# A nanobody against a Marsarchaeota Rieske domain protein

The nanobody covered a patch of strands and adjoining loops on a Rieske domain-containing protein from Candidatus Marsarchaeota, a surface that mixed hydrophobic and charged side chains. All structures and changes in binding described here came from computation, not measurement.

Target sequence: MCTFVRVCSIDELEVDSPFHFERDGRHYIIVRKPYGVFALDGICTHEYAELWRGFVTDDVVTCPLHLSQFNIRTGEVVTPPAEQPLRVYSVEIRGGEVWADLG

Starting nanobody: QVQLVESGGGLVQAGGSLTLSCVASGRTISDLTVGWFRQAPGKEREFVAAIISIVSYTNYADSVKGRFTISRDDAKNTVYLQMNSLKPEETAVYYCAADPAAYISSDDDEYDYWGQGTQVTVSS

Predicted structure:
């Protein structure tokens, strides 16, 4: 069962600028790269920092609080102190709109 | 719900050129990532090139960089693979594949839709 929801227009996404999306009390980031668009949990797994206030370099988002790093494609921890990965969500583009499977 | 039809295969001498076409129906290629893969007899299917339309980004296997060019024509809902300076070891069935995921991939298991393939034979 597919639970794709519309997030934003692709034109609202700046490359390497984490985009904040909130739905049903849950927080997400959307990251645009030249090679794709990715959706992840927006709350760092270490001390609940807000990842949309962090930054993206290469294939990594860096948490602003203690500089944990997560791979944007897989959600895996690249750099501690975080020990748990972020969930990642499927993303599709439909007529210039970003859709994510948040279920 | 996506149908892909390859064409343009055939016999060509080593050093020659060939253009493959992949016509999509069911969805617009502007909403898809499209890739080319190839499989020689007795070998595993391997990545050749891919294009993601939302950012016009392309990726190529190292073995074909500088010789092959992937492109698209949205009006014809078609993706092309221009193959120059062909080598006998590039003899294979070439497959077009597509996926709605919003990122480019070289992994064949990331593509949901596949064409039937077109034979390319490069004679020495």
């Amino acid at each position: 069962m597919c639970t794709f929801v519309r997030v934003c227009s692709i034109d609202e996404l700046e490359v390497d600028s984490p985009f904040h999306f909130e739905r049903d009390g849950r927080h997400y980031i959307i990251v645009r790269k030249p090679y794709g668009v990715f959706a992840l949990d927006g709350i760092c797994t270490h001390e609940y920092a807000e990842l949309w206030r962090g930054f993206v370099t290469d294939d990594v988002v860096t948490c602003p609080l203690h500089l944990s790093q997560f791979n944007i494609r897989t959600g895996e921890v690249v750099t501690p102190p975080a020990e748990q990965p972020l969930r990642v969500y499927s993303v599709e583009i439909r007529g210039g709109e970003v859709w994510a499977d948040l279920g | 719900q996506v149908q892909l039809v390859e064409s343009g295969g055939g016999l060509v001498q080593a050093g020659g050129s060939l253009t493959l076409s992949c016509v999509a129906s069911g969805r617009t290629i502007s909403d898809l990532t499209v890739g080319w893969f190839r499989q020689a007899p007795g070998k595993e299917r391997e990545f050749v090139a891919a294009i993601i339309s939302i950012v016009s980004y392309t990726n190529y296997a190292d073995s074909v960089k500088g010789r092959f060019t992937i492109s698209r024509d949205d009006a014809k809902n078609t993706v092309y693979l221009q193959m120059n300076s062909l080598k006998p070891e590039e003899t294979a069935v070439y497959y077009c594949a597509a996926d709605p995921a919003a990122y480019i991939s070289s992994d064949d298991d990331e593509y949901d839709y596949w064409g039937q393939g077109t034979q390319v034979t490069v004679s020495s």

Residues were numbered sequentially along each chain, without an antibody scheme. At the start, CDR3 lay against target Tyr35, Val37, Phe38 and the strand from Val91 to Ile93. CDR2 met target Pro34, Tyr35 and Ile93, and CDR1 reached Arg94 and Gly95. Each variant was built on the best design so far, called the parent sequence, and every swap was in the binder.

## 1. Tyr57Ser, Ala102Ser and Ile104Pro

Three swaps were made together: Tyr57Ser, Ala102Ser and Ile104Pro. The predicted outcome for binding was a steep decline.

In the parent sequence, Tyr57 rested against target Pro34 and Tyr35. Ala102 made backbone hydrogen bonds to target Val37 and Val91, as Ile104 did to Tyr35. The variant could not be placed reliably. Proline lacks an amide hydrogen and may have disrupted this pairing, but no swap was isolated.

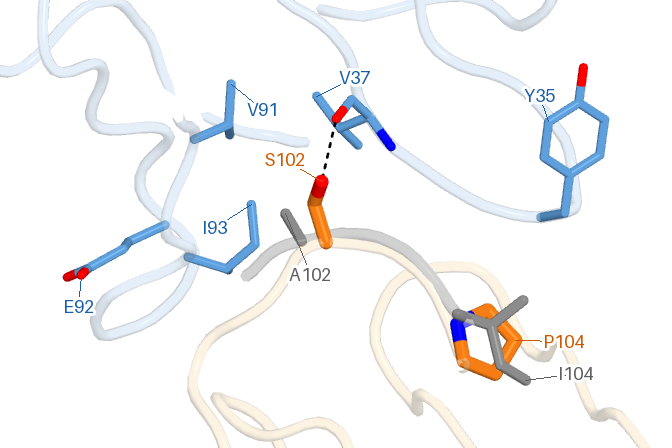
Ala102Ser and Ile104Pro, with old side chains gray, new ones orange, and target Tyr35, Val37 and Val91 to Ile93 blue. Dashes in these pictures mark polar contacts in a single prediction; a bond that most other predictions lack is treated as absent in the text.

## 2. Ala102Ile

With Ala102Ile, the nanobody was predicted to bind far less avidly.

Besides its backbone bonds, this CDR3 alanine sat against target Val91, Glu92 and Ile93. Isoleucine gave no trustworthy model of the complex. Its branched side chain probably needed room that the closely paired backbones did not leave.

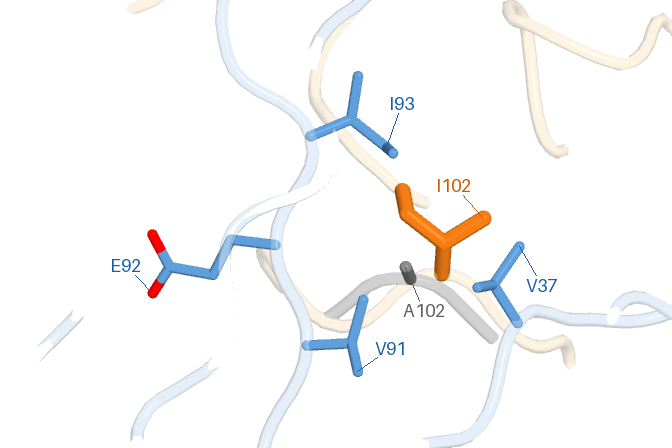
Ala102Ile beside target Val37, Val91, Glu92 and Ile93.

## 3. Pro100Arg

In summary, Pro100Arg was a roughly neutral change in predicted binding.

Proline and arginine both lay against target Glu92 at this CDR3 position. Despite the complementary charges, the arginine formed no salt bridge in this model. The swap was not kept.

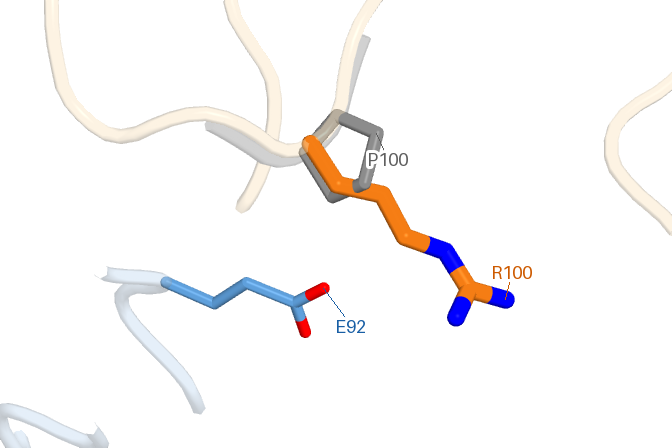
Pro100Arg next to target Glu92.

## 4. Ala102Val

Versus the parent sequence, the Ala102Val variant was predicted to be the weaker binder.

Alanine's close fit against target Val91 to Ile93 gave way to an uncertain placement of the nanobody. The decline was milder than with isoleucine, consistent with a smaller side chain that was still too bulky.

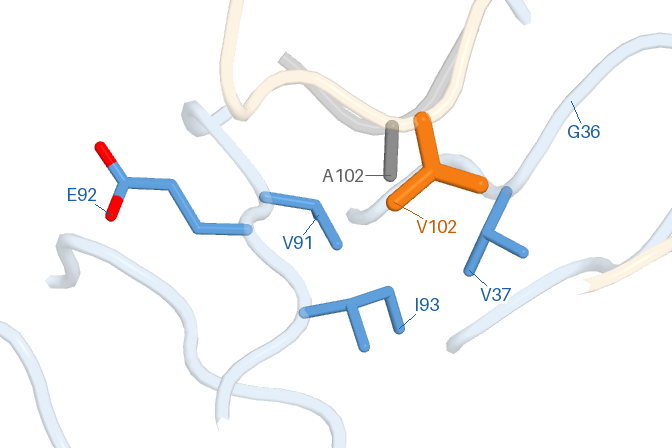
Ala102Val among target Gly36, Val37 and Val91 to Ile93.

## 5. Ile52Leu

One swap was made in CDR2: Ile52Leu. The computed outcome was an improvement in binding.

Isoleucine had only grazed target Tyr35 and Gly36, whereas leucine settled against Tyr35. Leucine branches one carbon farther from the backbone, which probably brought the same hydrophobic bulk within better reach of the tyrosine. This variant became the parent sequence.

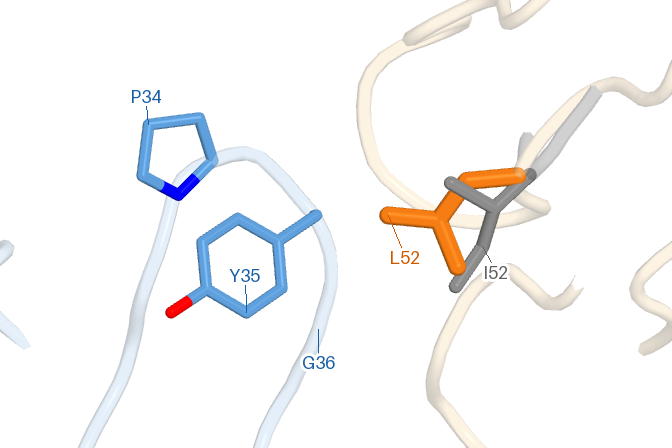
Ile52Leu with target Pro34, Tyr35 and Gly36.

## 6. Pro100Asn

With Pro100Asn, the nanobody was expected to bind much less avidly.

Asparagine kept the contact with target Glu92, but binder Arg27 lost the salt bridge it made to that glutamate in the parent sequence. That loss may have outweighed two apparent benefits: Arg27 no longer sat near the like charge of target Arg94, and binder Asp31 gained contact with target Ile93.

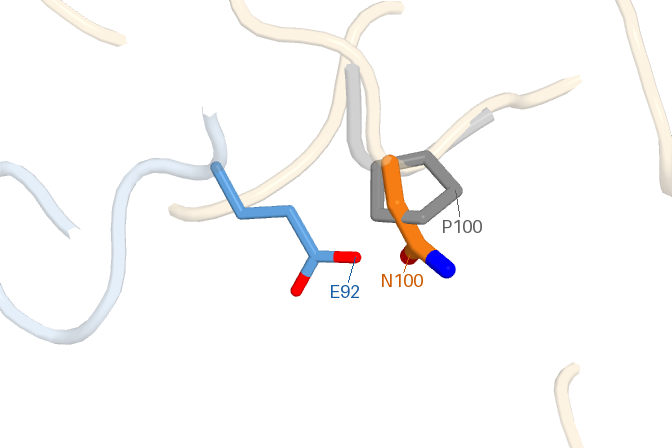
Pro100Asn beside target Glu92.

## 7. Pro100His

Pro100His amounted to a large setback in predicted binding.

Histidine also stayed against target Glu92, and the salt bridge from binder Arg27 again disappeared. Since arginine had been tolerated at position 100, proline itself seemed dispensable. Asparagine and mostly uncharged histidine may instead have left Glu92 without a positive partner.

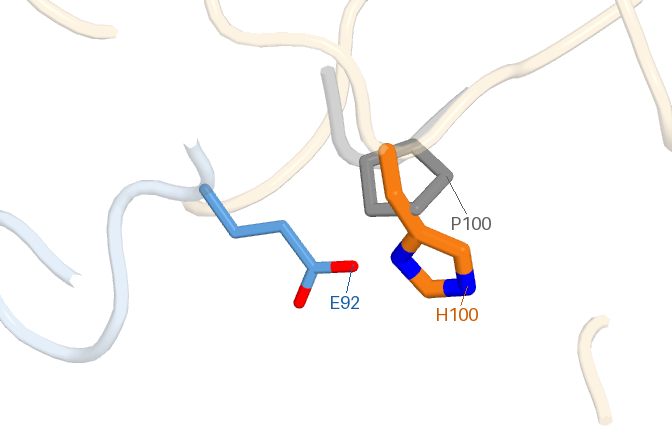
Pro100His beside target Glu92.

## 8. Ser56Gly, Pro100Arg and Asp109Glu

Against the parent sequence, the variant with Ser56Gly, Pro100Arg and Asp109Glu was modelled as about an equally good binder.

Binder positions 56 and 109 had no lasting contact with the target before or after. Arg100 kept proline's contact with target Glu92 and this time added a salt bridge. Pairing charges costs them some hydration, which might explain the lack of net gain. None of the swaps was kept.

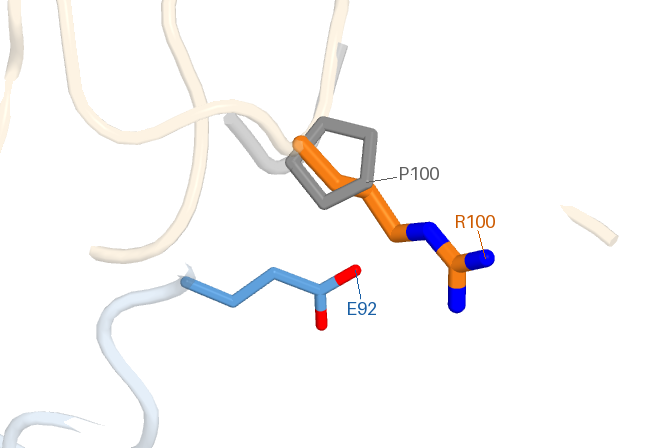
Pro100Arg with target Glu92.

## 9. Arg27Ile, Ala102Pro and Tyr103Phe

The binder received Arg27Ile, Ala102Pro and Tyr103Phe. The predicted result was a sharp decline in binding.

No dependable complex emerged. The swaps removed the charge that paired with target Glu92, the amide hydrogen at binder position 102, and the hydroxyl of the tyrosine touching target Phe38. The first two looked more damaging chemically, but their effects could not be separated.

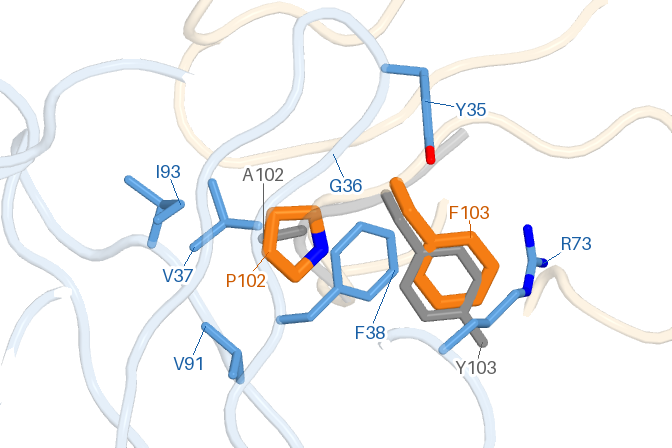
Ala102Pro and Tyr103Phe with target residues including Val37, Phe38, Arg73 and Val91.

## 10. Ala102Leu

With Ala102Leu, the nanobody was computed to hold the target far less avidly.

Alanine had tucked in by target Val37 and Val91, whereas leucine left the binding arrangement unresolved. Leucine lacks the beta branch of valine and isoleucine, so size was the likelier common problem.

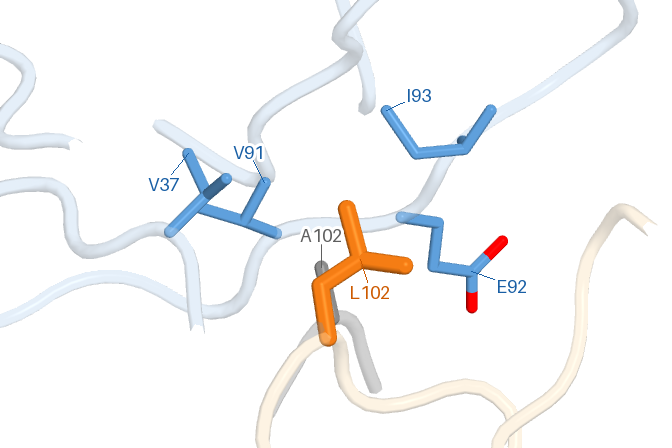
Ala102Leu near target Val37, Val91, Glu92 and Ile93.

## 11. Ser53Val, Pro100Arg and Ala101Arg

Taken together, Ser53Val, Pro100Arg and Ala101Arg were a large improvement in predicted binding.

Arg100 again added a salt bridge to target Glu92. Binder Ala101 had brushed target Val91, and arginine there touched Ser90 and Val91 only lightly. Position 53 made no consistent contact in either form, while binder Asp31 gained contact with target Ile93.

Pro100Arg had brought no gain in variants 3 and 8, so the other swaps or the combination probably mattered, although the contacts did not explain the size of the effect. All three entered the parent sequence.

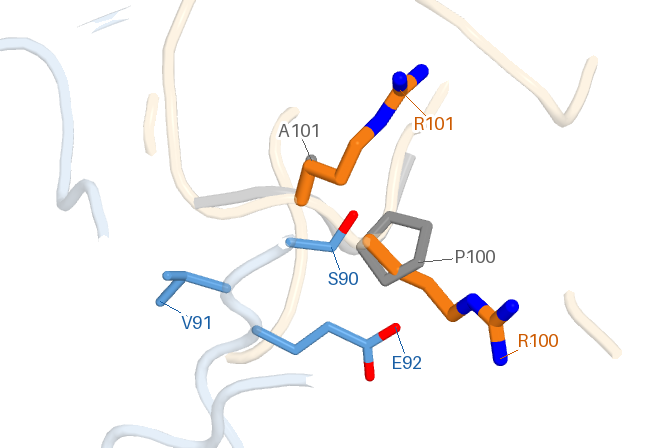
Pro100Arg and Ala101Arg alongside target Ser90, Val91 and Glu92.

## 12. Arg27Gln, Ser30Ala and Tyr57Asp

Versus the new parent sequence, the variant with Arg27Gln, Ser30Ala and Tyr57Asp was predicted to be much the weaker binder.

Gln27 lacked arginine's salt bridge to target Glu92, and position 30 still only skimmed target Ile93. Asp57 kept tyrosine's contact with target Pro34 but lost Tyr35. Elsewhere, binder Leu52 lost target Tyr35, binder Ile54 lost target Ile10, and Arg100 lost its bridge to Glu92. Poorer hydrophobic cover and lost charge pairing could both have contributed.

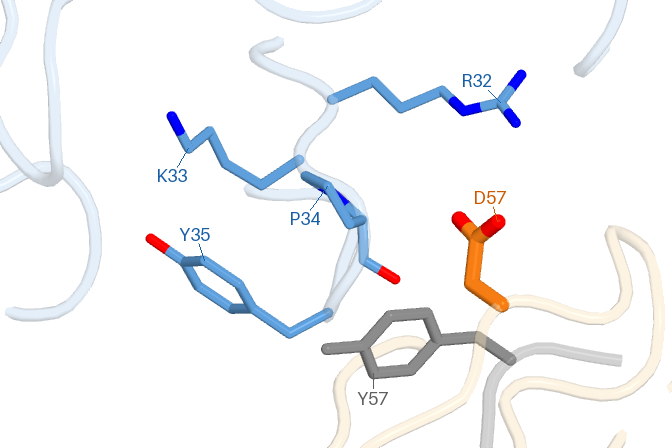
Tyr57Asp by target Arg32, Lys33, Pro34 and Tyr35.

## 13. Asp31Glu, Tyr57Thr and Tyr103Asp

A swap was made in each CDR: Asp31Glu, Tyr57Thr and Tyr103Asp. The computed outcome for binding was a large decline.

Glu31 retained contact with target Arg94 and the hydrogen bond to Gly95, but lost Ile93. Thr57 gained a hydrogen bond to the backbone of target Pro34 and gave up Tyr35. Asp103 stayed against target Phe38 and formed a salt bridge with Arg73, while binder Ala102 lost its packing against target Val91 and Glu92. The new polar bonds apparently could not make up for the looser fit.

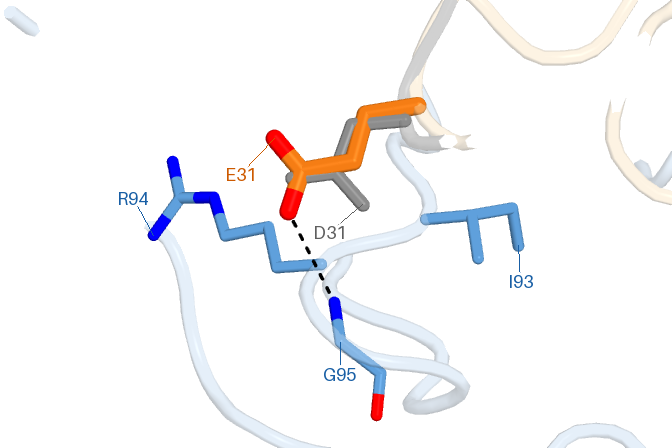
Asp31Glu with target Ile93, Arg94 and Gly95.

## 14. Asp31Leu, Ala102Val and Ile104Leu

With Asp31Leu, Ala102Val and Ile104Leu, the nanobody was expected to bind far less avidly.

Its position on the target was too uncertain to read contacts from. A leucine side chain could not reproduce the hydrogen bond from Asp31 to target Gly95, and Ala102Val had already been unfavorable alone. Whether Leu104 could replace isoleucine against target Tyr35 remained unknown.

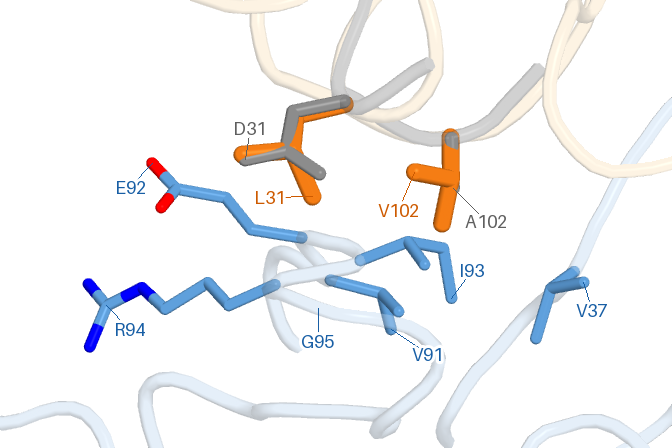
Ala102Val and Asp31Leu with target Val37 and Val91 to Gly95.

## 15. Asp99Ser

The verdict on Asp99Ser was an improvement in predicted binding.

Neither residue made persistent contact with the target, so the contacts offered no explanation. Removing a negative charge beside binder Arg100 and Arg101 may have altered the shape or electrostatics of CDR3. The swap joined the parent sequence.

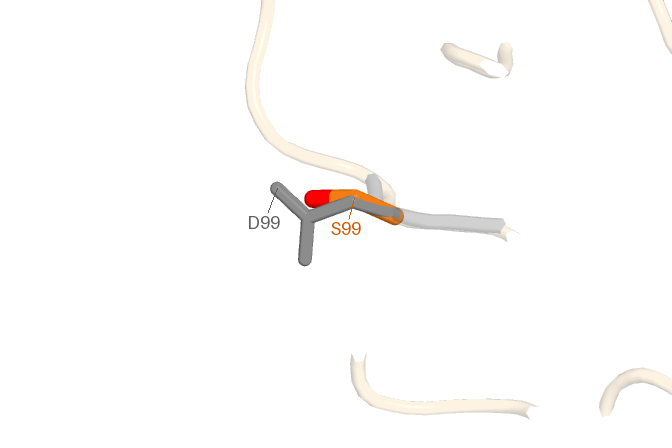
Asp99Ser, with no target residue near enough to be drawn.

## 16. Tyr57Phe

Compared with the parent sequence, the Tyr57Phe variant was predicted to bind about equally well.

Both rings rested against target Pro34 and Tyr35, suggesting that the ring supplied the contact and the hydroxyl added little. Tyrosine was retained.

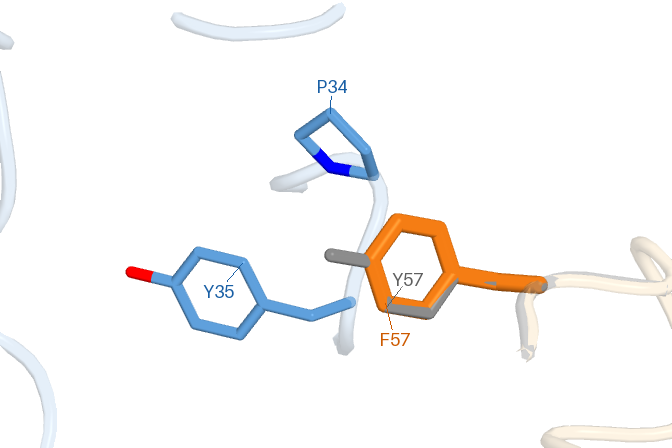
Tyr57Phe against target Pro34 and Tyr35.

## The best design and what the target favored

The best design was variant 15, carrying Ile52Leu, Ser53Val, Asp99Ser, Pro100Arg and Ala101Arg. It was predicted to bind far better than the starting nanobody, and its interface was modelled with confidence.

Final sequence: QVQLVESGGGLVQAGGSLTLSCVASGRTISDLTVGWFRQAPGKEREFVAAILVIVSYTNYADSVKGRFTISRDDAKNTVYLQMNSLKPEETAVYYCAASRRAYISSDDDEYDYWGQGTQVTVSS

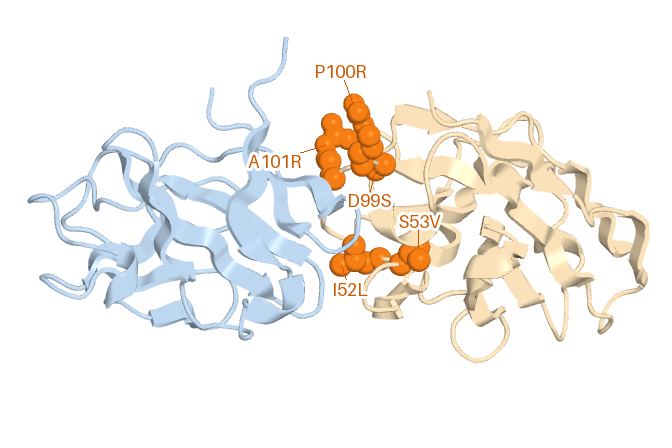
The whole final complex, with the target pale blue, the binder pale orange and side chains that differ from the start as orange spheres.

The predictions favored a CDR3 whose backbone paired with target Tyr35, Val37 and Val91 through binder Ile104 and a small Ala102. They also favored hydrophobic cover for target Tyr35, from leucine at binder position 52 and an aromatic ring at 57. Target Glu92 appeared to need a positive partner, finally supplied by Arg100. Binder Asp31, Ile54 and Tyr103 completed the interface, though none was varied alone. Serine was preferred to aspartate at 99, while Val53 and Arg101 were supported only as part of a combination.

The predictions argued against larger side chains at binder position 102 and against asparagine or histidine at 100. Less directly, the combined swaps cautioned against proline at 102 or 104, and against trading the rings at 57 and 103 for small polar or acidic residues, even where new polar bonds formed.